Designing a minibinder against ribonuclease P protein component 3

The target was ribonuclease P protein component 3 from Euryarchaeota.

Target sequence: MHVFDGCVFPYPSGTVSIARYARELSSLGFSGCVAASMAPVNRIYDIPVWTARYLTEVPARLLSREAGRSVQVNDLVYVQAGDAGYNRNILTTQGVHVMTNLHTTPKDGFDRYCAQLAAEREIGVDLSVRPLIELRDGARQKVIRRYEEIFTLQNRYEFPIVLSSHASDITHLKSPREMIRLFSLVWKDENLLWESLESICRIKNRTGPVVEI

Starting binder: MSKKEELEKKVVELFYVADELDDKLYEAEKNGMSEELRKEVKEKFKEAGEVLKEIDEKGKGVDWKTVFIGQNVKEKVEKVKERLKKDYNKYFN

The predicted pose of the binder on its target:
């Protein structure tokens, strides 16, 4: 079983080094993680660490260029979601591997068309555990419903889901079993949740069909 | 190599040095500051300072909004500066 934390934020975005994340994630039972870092890794850590260029606030017209530059340096490219038009641009941009932060975007921003594109392009949809922990009451319920809608679309269109802590500090990390327990608030198929902790490995080592333009 | 490309390389270098230093300081908190580790930490602070000096110099006249678009690099560099000062004062002042 190759379970990964799909996204952590090392220093300076977060508070601690990649080495500290890797050590703690190893002790929690993870096989690896993805670190949001502009630089590639240059050493061996306690577990495999892949780096992701985490693109925020990049105009749609520049996505292709920035993704192309990023894959020359980093293992993966993550793009923060926006409205429906922007998301369609993400999902049709060569070199993008993961769309993230949908819970912060308009409800209609990830529809059936986006789900079809994500499935065709095998672009992962990254879901952070942090809103499930940090939000309360109505705000938390909105995220639960949004995540449930995303899993419903995945059940039909079969795009990859990535589960991640989005940790910015050591205290934000969760063990694989804690991640499954928290996401069970959203979706009851535990096997799918475990598979979602492995999705980033398949995305990184992708051998699927090339999406035709 | 353009002035922007040289700055980008130094920013990456800063983040490598800062990351390694954080790991050494964690070792110090966990296992104590041996004389050998203290020397290593002090050398890493010196290295970080030299890289920051180069970043300040190479950053003159550069439009920081074009440096690693979508990464908010200037803010990140300032956060590294602030934390390095705090950490240095904690261990050496």
């Amino acid at each position: 079983m190759h379970v990964f934390d799909g996204c952590v934020f090392p220093y300076p975005s977060g508070t601690v080094s990649i080495a500290r994340y890797a050590r703690e994630l190893s002790s929690l039972g993870f096989s690896g993680c993805v670190a949001a870092s502009m630089a590639p890794v240059n050493r061996i850590y306690d577990i495999p660490v892949w780096t992701a260029r985490y693109l925020t606030e990049v105009p749609a017209r520049l996505l292709s260029r920035e993704a192309g530059r990023s894959v020359q340096v980093n293992d993966l490219v993550y793009v923060q979601a926006g409205d429906a038009g922007y998301n369609r641009n993400i999902l049709t941009t060569q070199g993008v591997h993961v769309m993230t932060n949908l819970h912060t975007t308009p409800k209609d921003g990830f529809d059936r068309y986006c789900a079809q594109l994500a499935a065709e392009r095998e672009i992962g949809v990254d879901l952070s555990v942090r809103p499930l922990i940090e939000l309360r009451d109505g705000a938390r319920q909105k995220v639960i419903r949004r995540y449930e809608e995303i899993f419903t679309l995945q059940n039909r269109y079969e795009f990859p889901i990535v589960l991640s802590s989005h940790a910015s500090d050591i205290t934000h990390l969760k063990s694989p079993r804690e991640m499954i327990r928290l996401f069970s608030l959203v979706w009851k198929d535990e096997n799918l949740l475990w598979e979602s902790l492995e999705s980033i490995c398949r995305i990184k080592n992708r051998t699927g069909p090339v999406v035709e333009i | 190599m353009s002035k922007k490309e040289e700055l980008e390389k130094k920013v990456v270098e800063l983040f490598y040095v800062a990351d390694e230093l954080d790991d050494k300081l964690y070792e110090a908190e966990k296992n104590g500051m041996s004389e050998e580790l203290r020397k290593e930490v002090k050398e890493k602070f010196k290295e970080a300072g030299e890289v920051l000096k180069e970043i300040d110099e190479k950053g003159k006249g550069v439009d920081w909004k074009t440096v690693f678009i979508g990464q908010n690099v200037k803010e990140k560099v300032e956060k590294v500066k602030e934390r390095l000062k705090k950490d240095y004062n904690k261990y050496f002042n």

All structures and binding outcomes here were predicted by computer, not measured.

1. Following p.Phe15Gln/p.Asp19Gly/p.Lys76Ser in the binder, the complex showed impaired predicted binding. In helix 1, Gln15 traded phenylalanine's packing against target Met38 for a hydrogen bond to target Ser37, while Gly19 lost aspartate's bond to the backbone of target Ile18. Ser76, in helix 3, still met target Pro12. Either loss may have mattered, and the starting binder remained the parent sequence.

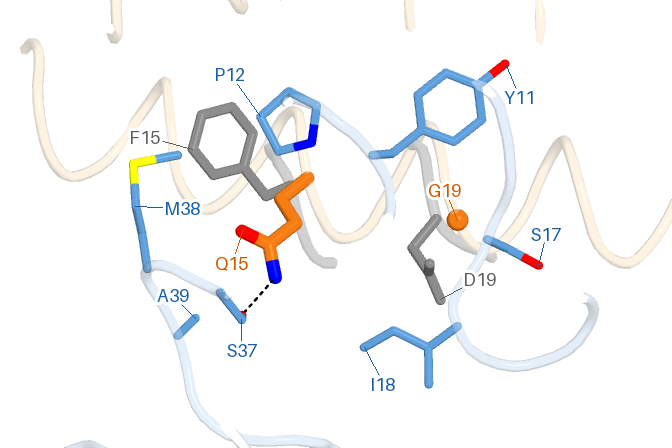
Substitutions p.Phe15Gln/p.Asp19Gly near target Ile18, Ser37 and Met38, with old side chains gray, new ones orange and target residues blue. Here and below, any dashes link polar atoms that lie close in one sampled model; the text goes by what most predictions agree on, which may be fewer bonds.

2. Against the parent sequence, p.Phe68Ile/p.Ile69Asn/p.Val80Asn lost heavily on predicted binding. Binder loop residues Phe68 and Ile69 had rested on target Met38 and Glu66, and Val80 of helix 3 on target Tyr11 and Pro12. The design could not be placed reliably, so weakened nonpolar packing was only a possible explanation.

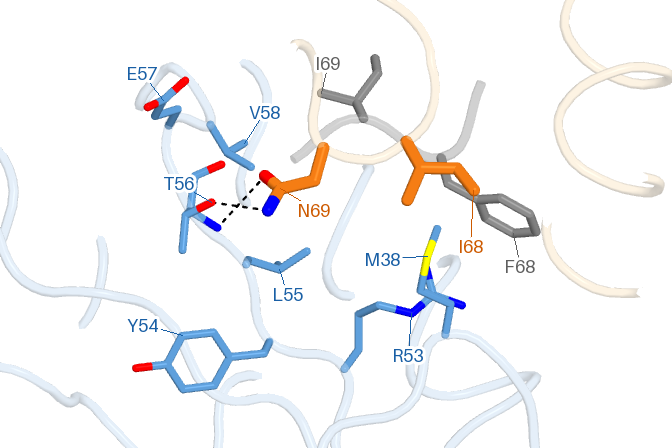
Substitutions p.Phe68Ile/p.Ile69Asn with target Met38 and Arg53 through Val58.

3. Given p.Phe68Leu, computed binding stayed level. The smaller loop residue only grazed target Met38, where the ring had packed, suggesting that an aromatic group was dispensable here. The substitution was not kept.

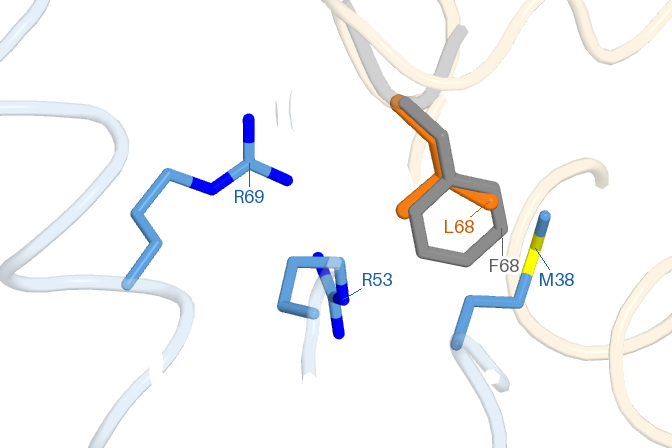
Substitution p.Phe68Leu with target Met38, Arg53 and Arg69.

4. The predicted outcome of p.Gly70Asp was a loss of binding. The backbone of this loop glycine had hydrogen-bonded to target Thr56, whereas aspartate found no lasting partner, and binder Gln71 came away from target Met38. A larger, charged residue may have disturbed the loop's fit, and glycine stayed.

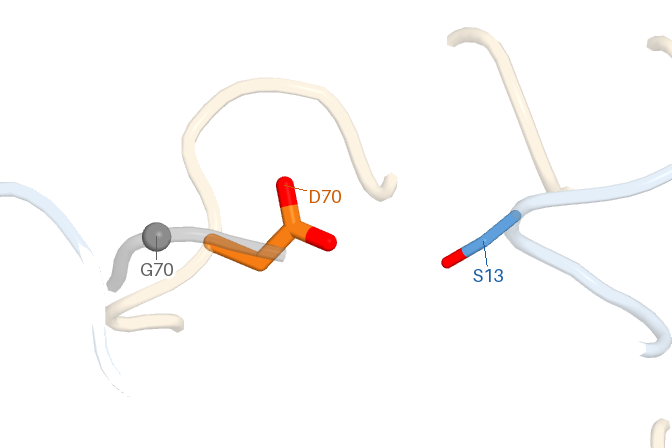
Substitution p.Gly70Asp with target Ser13, the old binder overlaid on the new pose.

5. With p.Tyr16Lys/p.Ile69Lys/p.Arg83Phe, modelled binding weakened sharply. In the parent sequence, Tyr16 lay against target Ala39 and Asn42, Ile69 met target Glu66, and Arg83 of helix 3 bonded to the backbone of target Thr15. No dependable arrangement emerged for this discarded design, and no single substitution could be blamed.

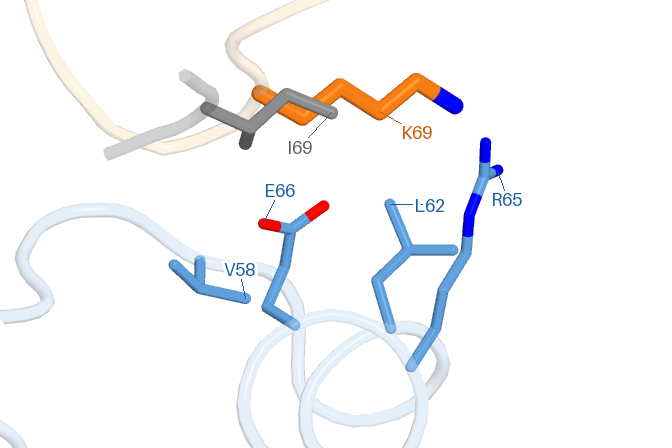
Substitution p.Ile69Lys with target Val58, Leu62, Arg65 and Glu66.

6. For p.Lys76Arg/p.Lys79Glu/p.Arg83Phe, all in helix 3, the expected consequence for complex formation was a loss. Phe83 still packed against target Tyr11, but its ring could not replace arginine's hydrogen bond to target Thr15. Binder Gln71 also lost its hold on target Met38 and Tyr54. A new bond from Arg76 to target Ser13 apparently did not compensate, and the parent sequence stood.

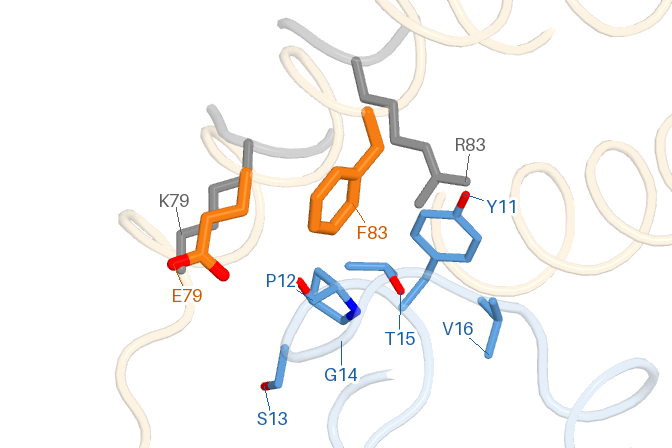
Substitutions p.Lys79Glu/p.Arg83Phe with target Tyr11 through Val16.

7. Following p.Phe15Arg/p.Ala18Met/p.Asp22Asn/p.Arg83Leu, predicted binding was greatly impaired. Arg15 left target Pro12 and Met38, bonding instead to target Ser37 and the Pro40 backbone. Asn22 and Leu83 lost bonds to the target backbone at Ser17 and Thr15, while Met18 stayed on target Tyr11. As in design 1, a polar residue at position 15 may have sacrificed useful nonpolar contact. Nothing was carried forward.

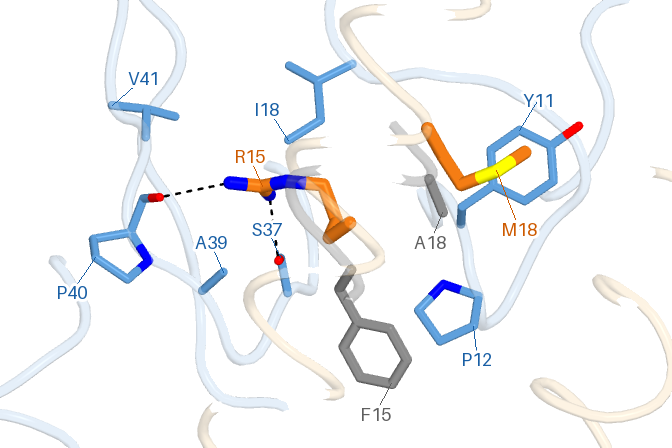
Substitutions p.Phe15Arg/p.Ala18Met with target Tyr11, Pro12, Ile18, Ser37 and Pro40.

8. Against the parent sequence, p.Phe15Tyr won on predicted binding. Tyrosine preserved the ring's packing against target Pro12 and Met38 and reached Ala39 as well. Binder Val11 also settled onto target Met38, and binder Lys76 bonded to target Ser13. Fuller coverage of this nonpolar patch plausibly explained the gain, and the design became the parent sequence.

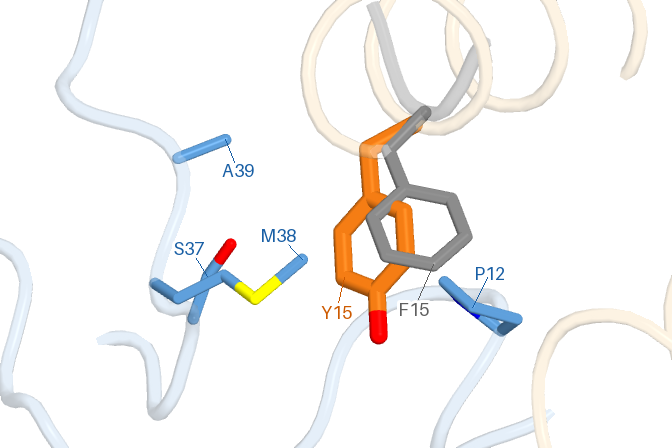
Substitution p.Phe15Tyr with target Pro12, Ser37, Met38 and Ala39.

9. Given p.Ile69Pro, modelled binding stayed level. The loop proline kept contact with target Glu66 but not Val58. Binder Glu8 gained a salt bridge to target Arg53, while binder Gln71 exchanged its contacts with target Met38 and Tyr54 for a bond to that arginine. These shifts may have cancelled out, and the parent sequence was unchanged.

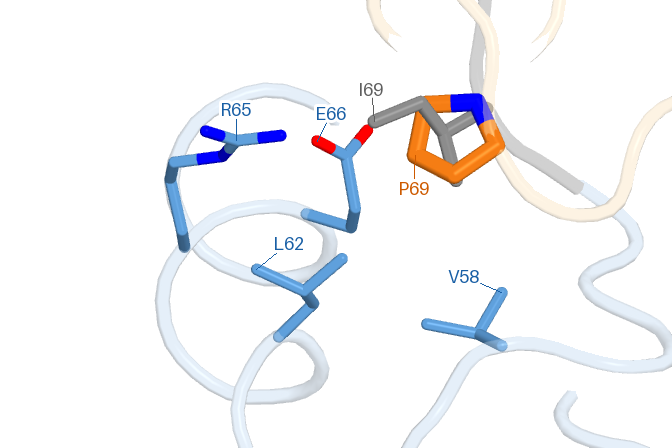
Substitution p.Ile69Pro with target Val58, Leu62, Arg65 and Glu66.

10. The computed outcome of p.Tyr16Lys/p.Asp22Met/p.Ile69Pro was an improvement in binding. In helix 1, Met22 gave up hydrogen bonds to target Ser17 and lay against target Tyr11, a pairing that suits a flexible nonpolar chain. Lys16 retained only target Asn42, Pro69 met target Leu62 and Glu66, and the binder's Thr66 backbone bonded to target Arg65. Since proline alone had tied, Met22 was a plausible contributor, though it was not isolated. All three were carried forward.

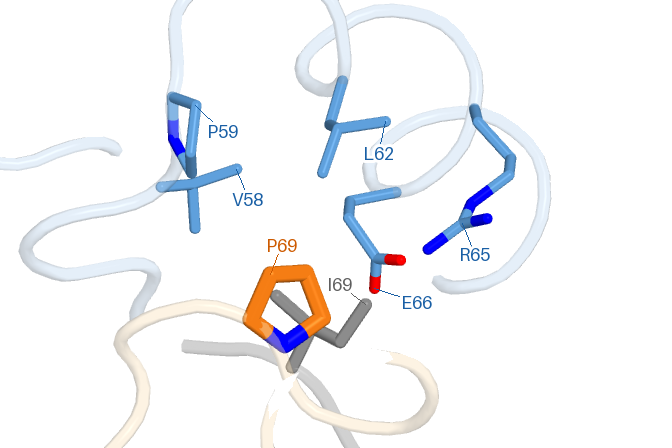
Substitution p.Ile69Pro with target Pro59, Leu62, Arg65 and Glu66.

11. With p.Tyr15Met/p.Ala18His/p.Asp19Gln/p.Arg83Gln, predicted binding improved. Met15 covered target Pro12 and Met38 without a ring. His18 and Gln83 each packed against both Tyr11 and Pro12 of the target, with Gln83 also bonding to the Pro12 backbone. The longer Gln19 bonded to target Ser37 and the Pro40 backbone, while binder Asp23 took over the backbone of target Ile18 and added that of Ala19. This richer network probably helped, and the four substitutions entered the parent sequence together.

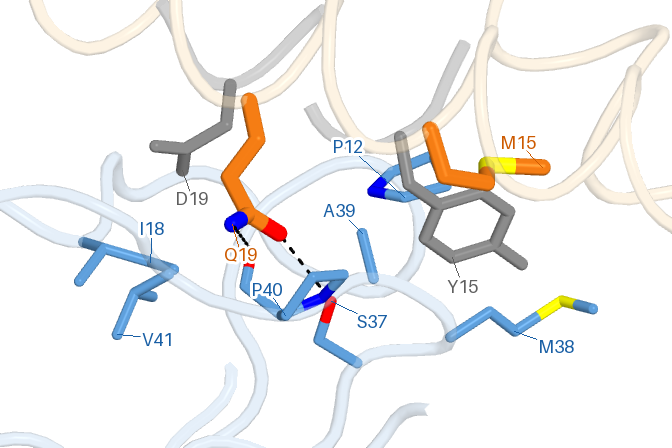
Substitutions p.Tyr15Met/p.Asp19Gln with target Pro12, Ile18, Ser37, Met38 and Pro40.

12. For p.Val67Ile/p.Gly70Lys/p.Lys76Val, the modelled consequence for complex formation was a loss. The binder loop lost backbone hydrogen bonds to target Arg69 and Thr56, and Lys70 rested on target Glu57 instead. Position 76 remained marginal. The result echoed design 4, hinting that position 70 tolerated little bulk, and the set was dropped.

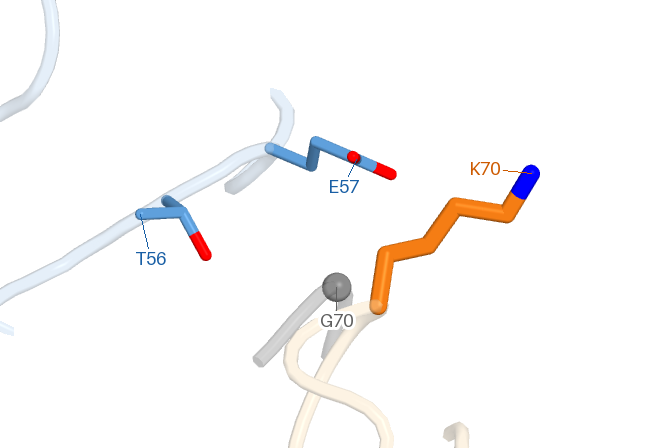
Substitution p.Gly70Lys with target Thr56 and Glu57.

13. Following p.Asp23Glu/p.Val73Leu/p.Val80Thr, the complex showed impaired computed binding. Glu23 kept the salt bridge to target Arg43 and the bond to Tyr45, but lost the backbone bonds to target Ile18 and Ala19, and binder Gln19 lost its hydrogen bonds too. In helix 3, Leu73 still met target Met38, while Thr80 only brushed target Pro12. Glutamate's extra length or threonine's polarity may have been responsible, and the parent sequence was retained.

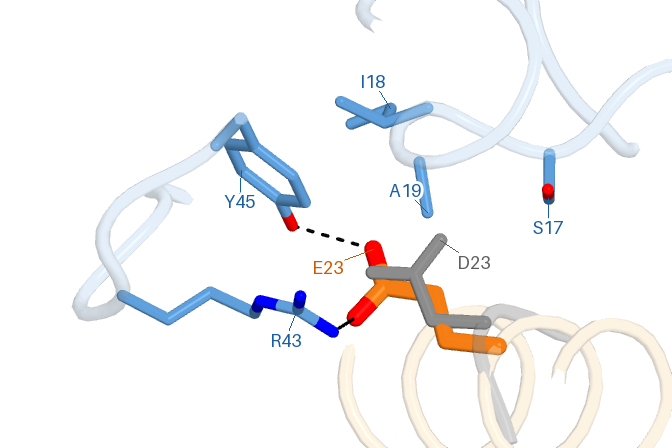
Substitution p.Asp23Glu with target Ile18, Ala19, Arg43 and Tyr45.

14. Against the parent sequence, p.Tyr26Leu/p.Gly70Ile/p.Lys76Leu/p.Lys79Arg lost by a wide margin on predicted binding. Tyr26 of helix 1 had lain against target Ala19 and Arg20, and Lys79 against target Pro12. Bulk at position 70 was again a suspect, but this rejected design gave no trustworthy placement from which to read new contacts.

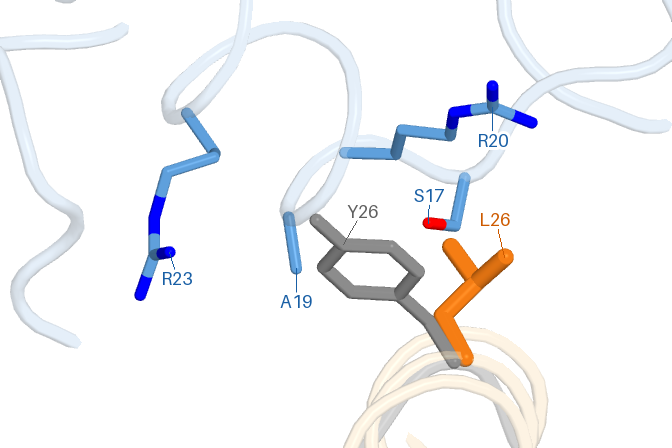
Substitution p.Tyr26Leu, overlaid on the earlier design's pose, with target Ala19, Arg20 and Arg23.

15. Given p.Tyr26Glu/p.Lys30Val/p.Gly70Ala/p.Gln83Ile, expected binding stayed level. In helix 1, Glu26 formed a salt bridge with target Arg23, and Val30 removed a positive charge beside it. However, Ala70 and Ile83 lost hydrogen bonds to target Thr56 and Pro12, respectively. Better charge pairing may have offset those losses. None of the four was kept.

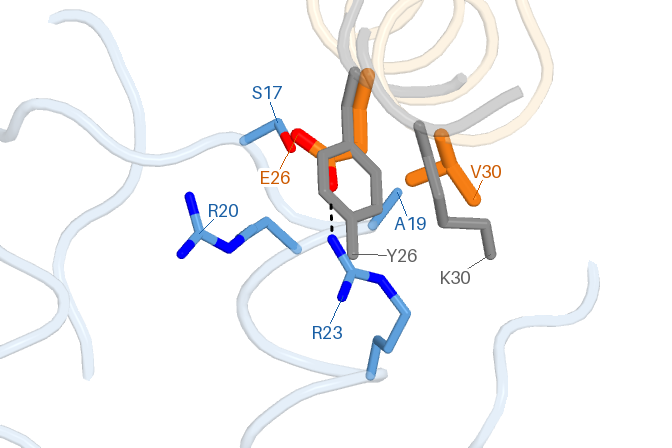
Substitutions p.Tyr26Glu/p.Lys30Val with target Ala19, Arg20 and Arg23.

16. The predicted outcome of p.Lys30Phe/p.Thr66Val/p.Gln83Arg was no appreciable change in binding. Phe30 met target Arg23 without lysine's like charge, and loop residue Val66 kept the bond to target Arg65, which ran through the binder backbone. Arg83 held target Tyr11 but lost Pro12, perhaps cancelling any benefit. The parent sequence stood.

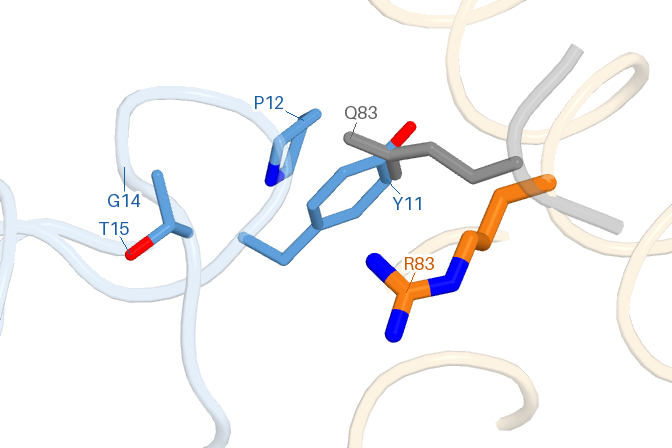
Substitution p.Gln83Arg with target Tyr11, Pro12, Gly14 and Thr15.

17. With p.Pro69Ala, modelled binding held steady. Alanine touched target Leu62 and Glu66 as proline had, suggesting that the loop did not depend on proline's rigid ring. Pro69 remained in the parent sequence.

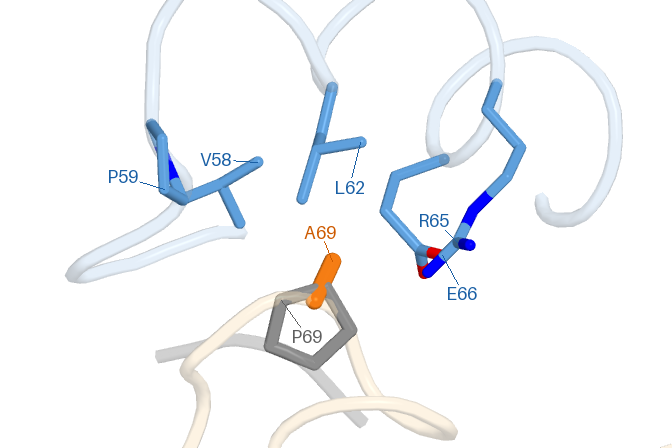
Substitution p.Pro69Ala with target Leu62, Arg65 and Glu66.

18. For p.Gln19His/p.Met22Leu/p.Lys30Arg/p.Lys76Leu, computed complex formation was essentially unchanged. His19 kept the bond to target Ser37 but not Pro40, Leu22 stayed on target Tyr11, and Leu76 packed against target Pro12. Arg30 still put a positive charge beside target Arg23. Largely conserved roles probably explained the tie, and the set was not adopted.

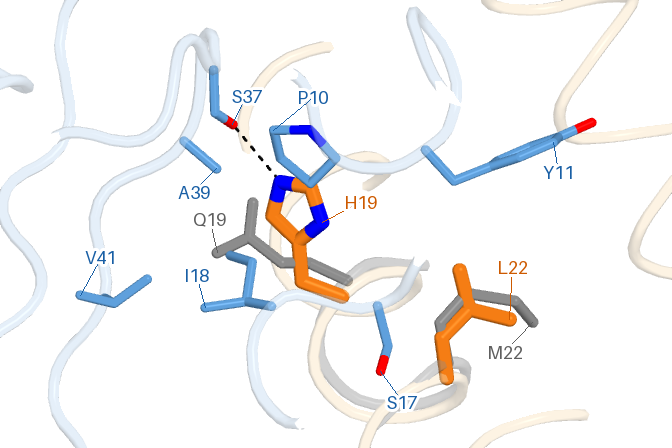
Substitutions p.Gln19His/p.Met22Leu with target Pro10, Tyr11, Ile18 and Ser37.

Design 11 was the best overall, with a confidently modelled interface and far better predicted binding than the start. Relative to the starting binder, it carried p.Phe15Met/p.Tyr16Lys/p.Ala18His/p.Asp19Gln/p.Asp22Met/p.Ile69Pro/p.Arg83Gln.

Final binder: MSKKEELEKKVVELMKVHQELMDKLYEAEKNGMSEELRKEVKEKFKEAGEVLKEIDEKGKGVDWKTVFPGQNVKEKVEKVKEQLKKDYNKYFN

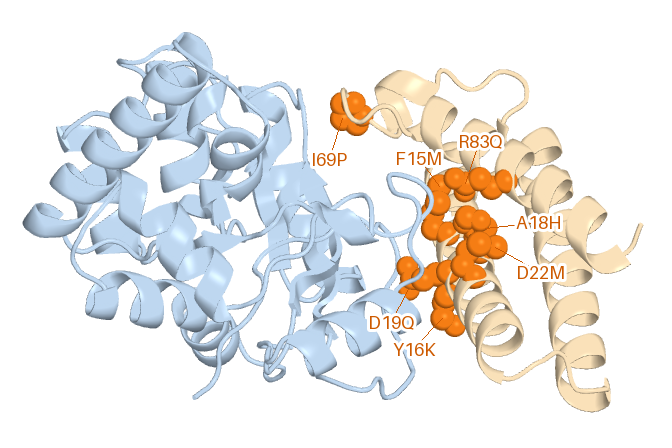
The whole final complex, with the target pale blue, the binder pale orange and side chains that differ from the start as orange spheres.

The predictions favored a binder that covered target Tyr11, Pro12 and Met38. This meant methionine or an aromatic residue at binder position 15, methionine or leucine at 22, and support from His18, Val80 and Gln83, with Val11 and Val73 on target Met38. Beside that patch, they favored a hydrogen-bonding glutamine or histidine at 19, facing target Ser37, and the short, acidic Asp23, which reached target Arg43, Tyr45 and the Ile18 and Ala19 backbone. In the binder loop, glycine was the safest choice at 70, whereas 68 accepted leucine and 69 accepted isoleucine, proline or alanine.

The predictions disfavored designs with aspartate, lysine or isoleucine at binder position 70, glutamine or arginine at 15, glycine at 19, glutamate at 23, asparagine or lysine at 69, or a polar residue at 80. Of these, only p.Gly70Asp was tested alone, so the other cautions, like most of the preferences, were inferences from combined substitutions.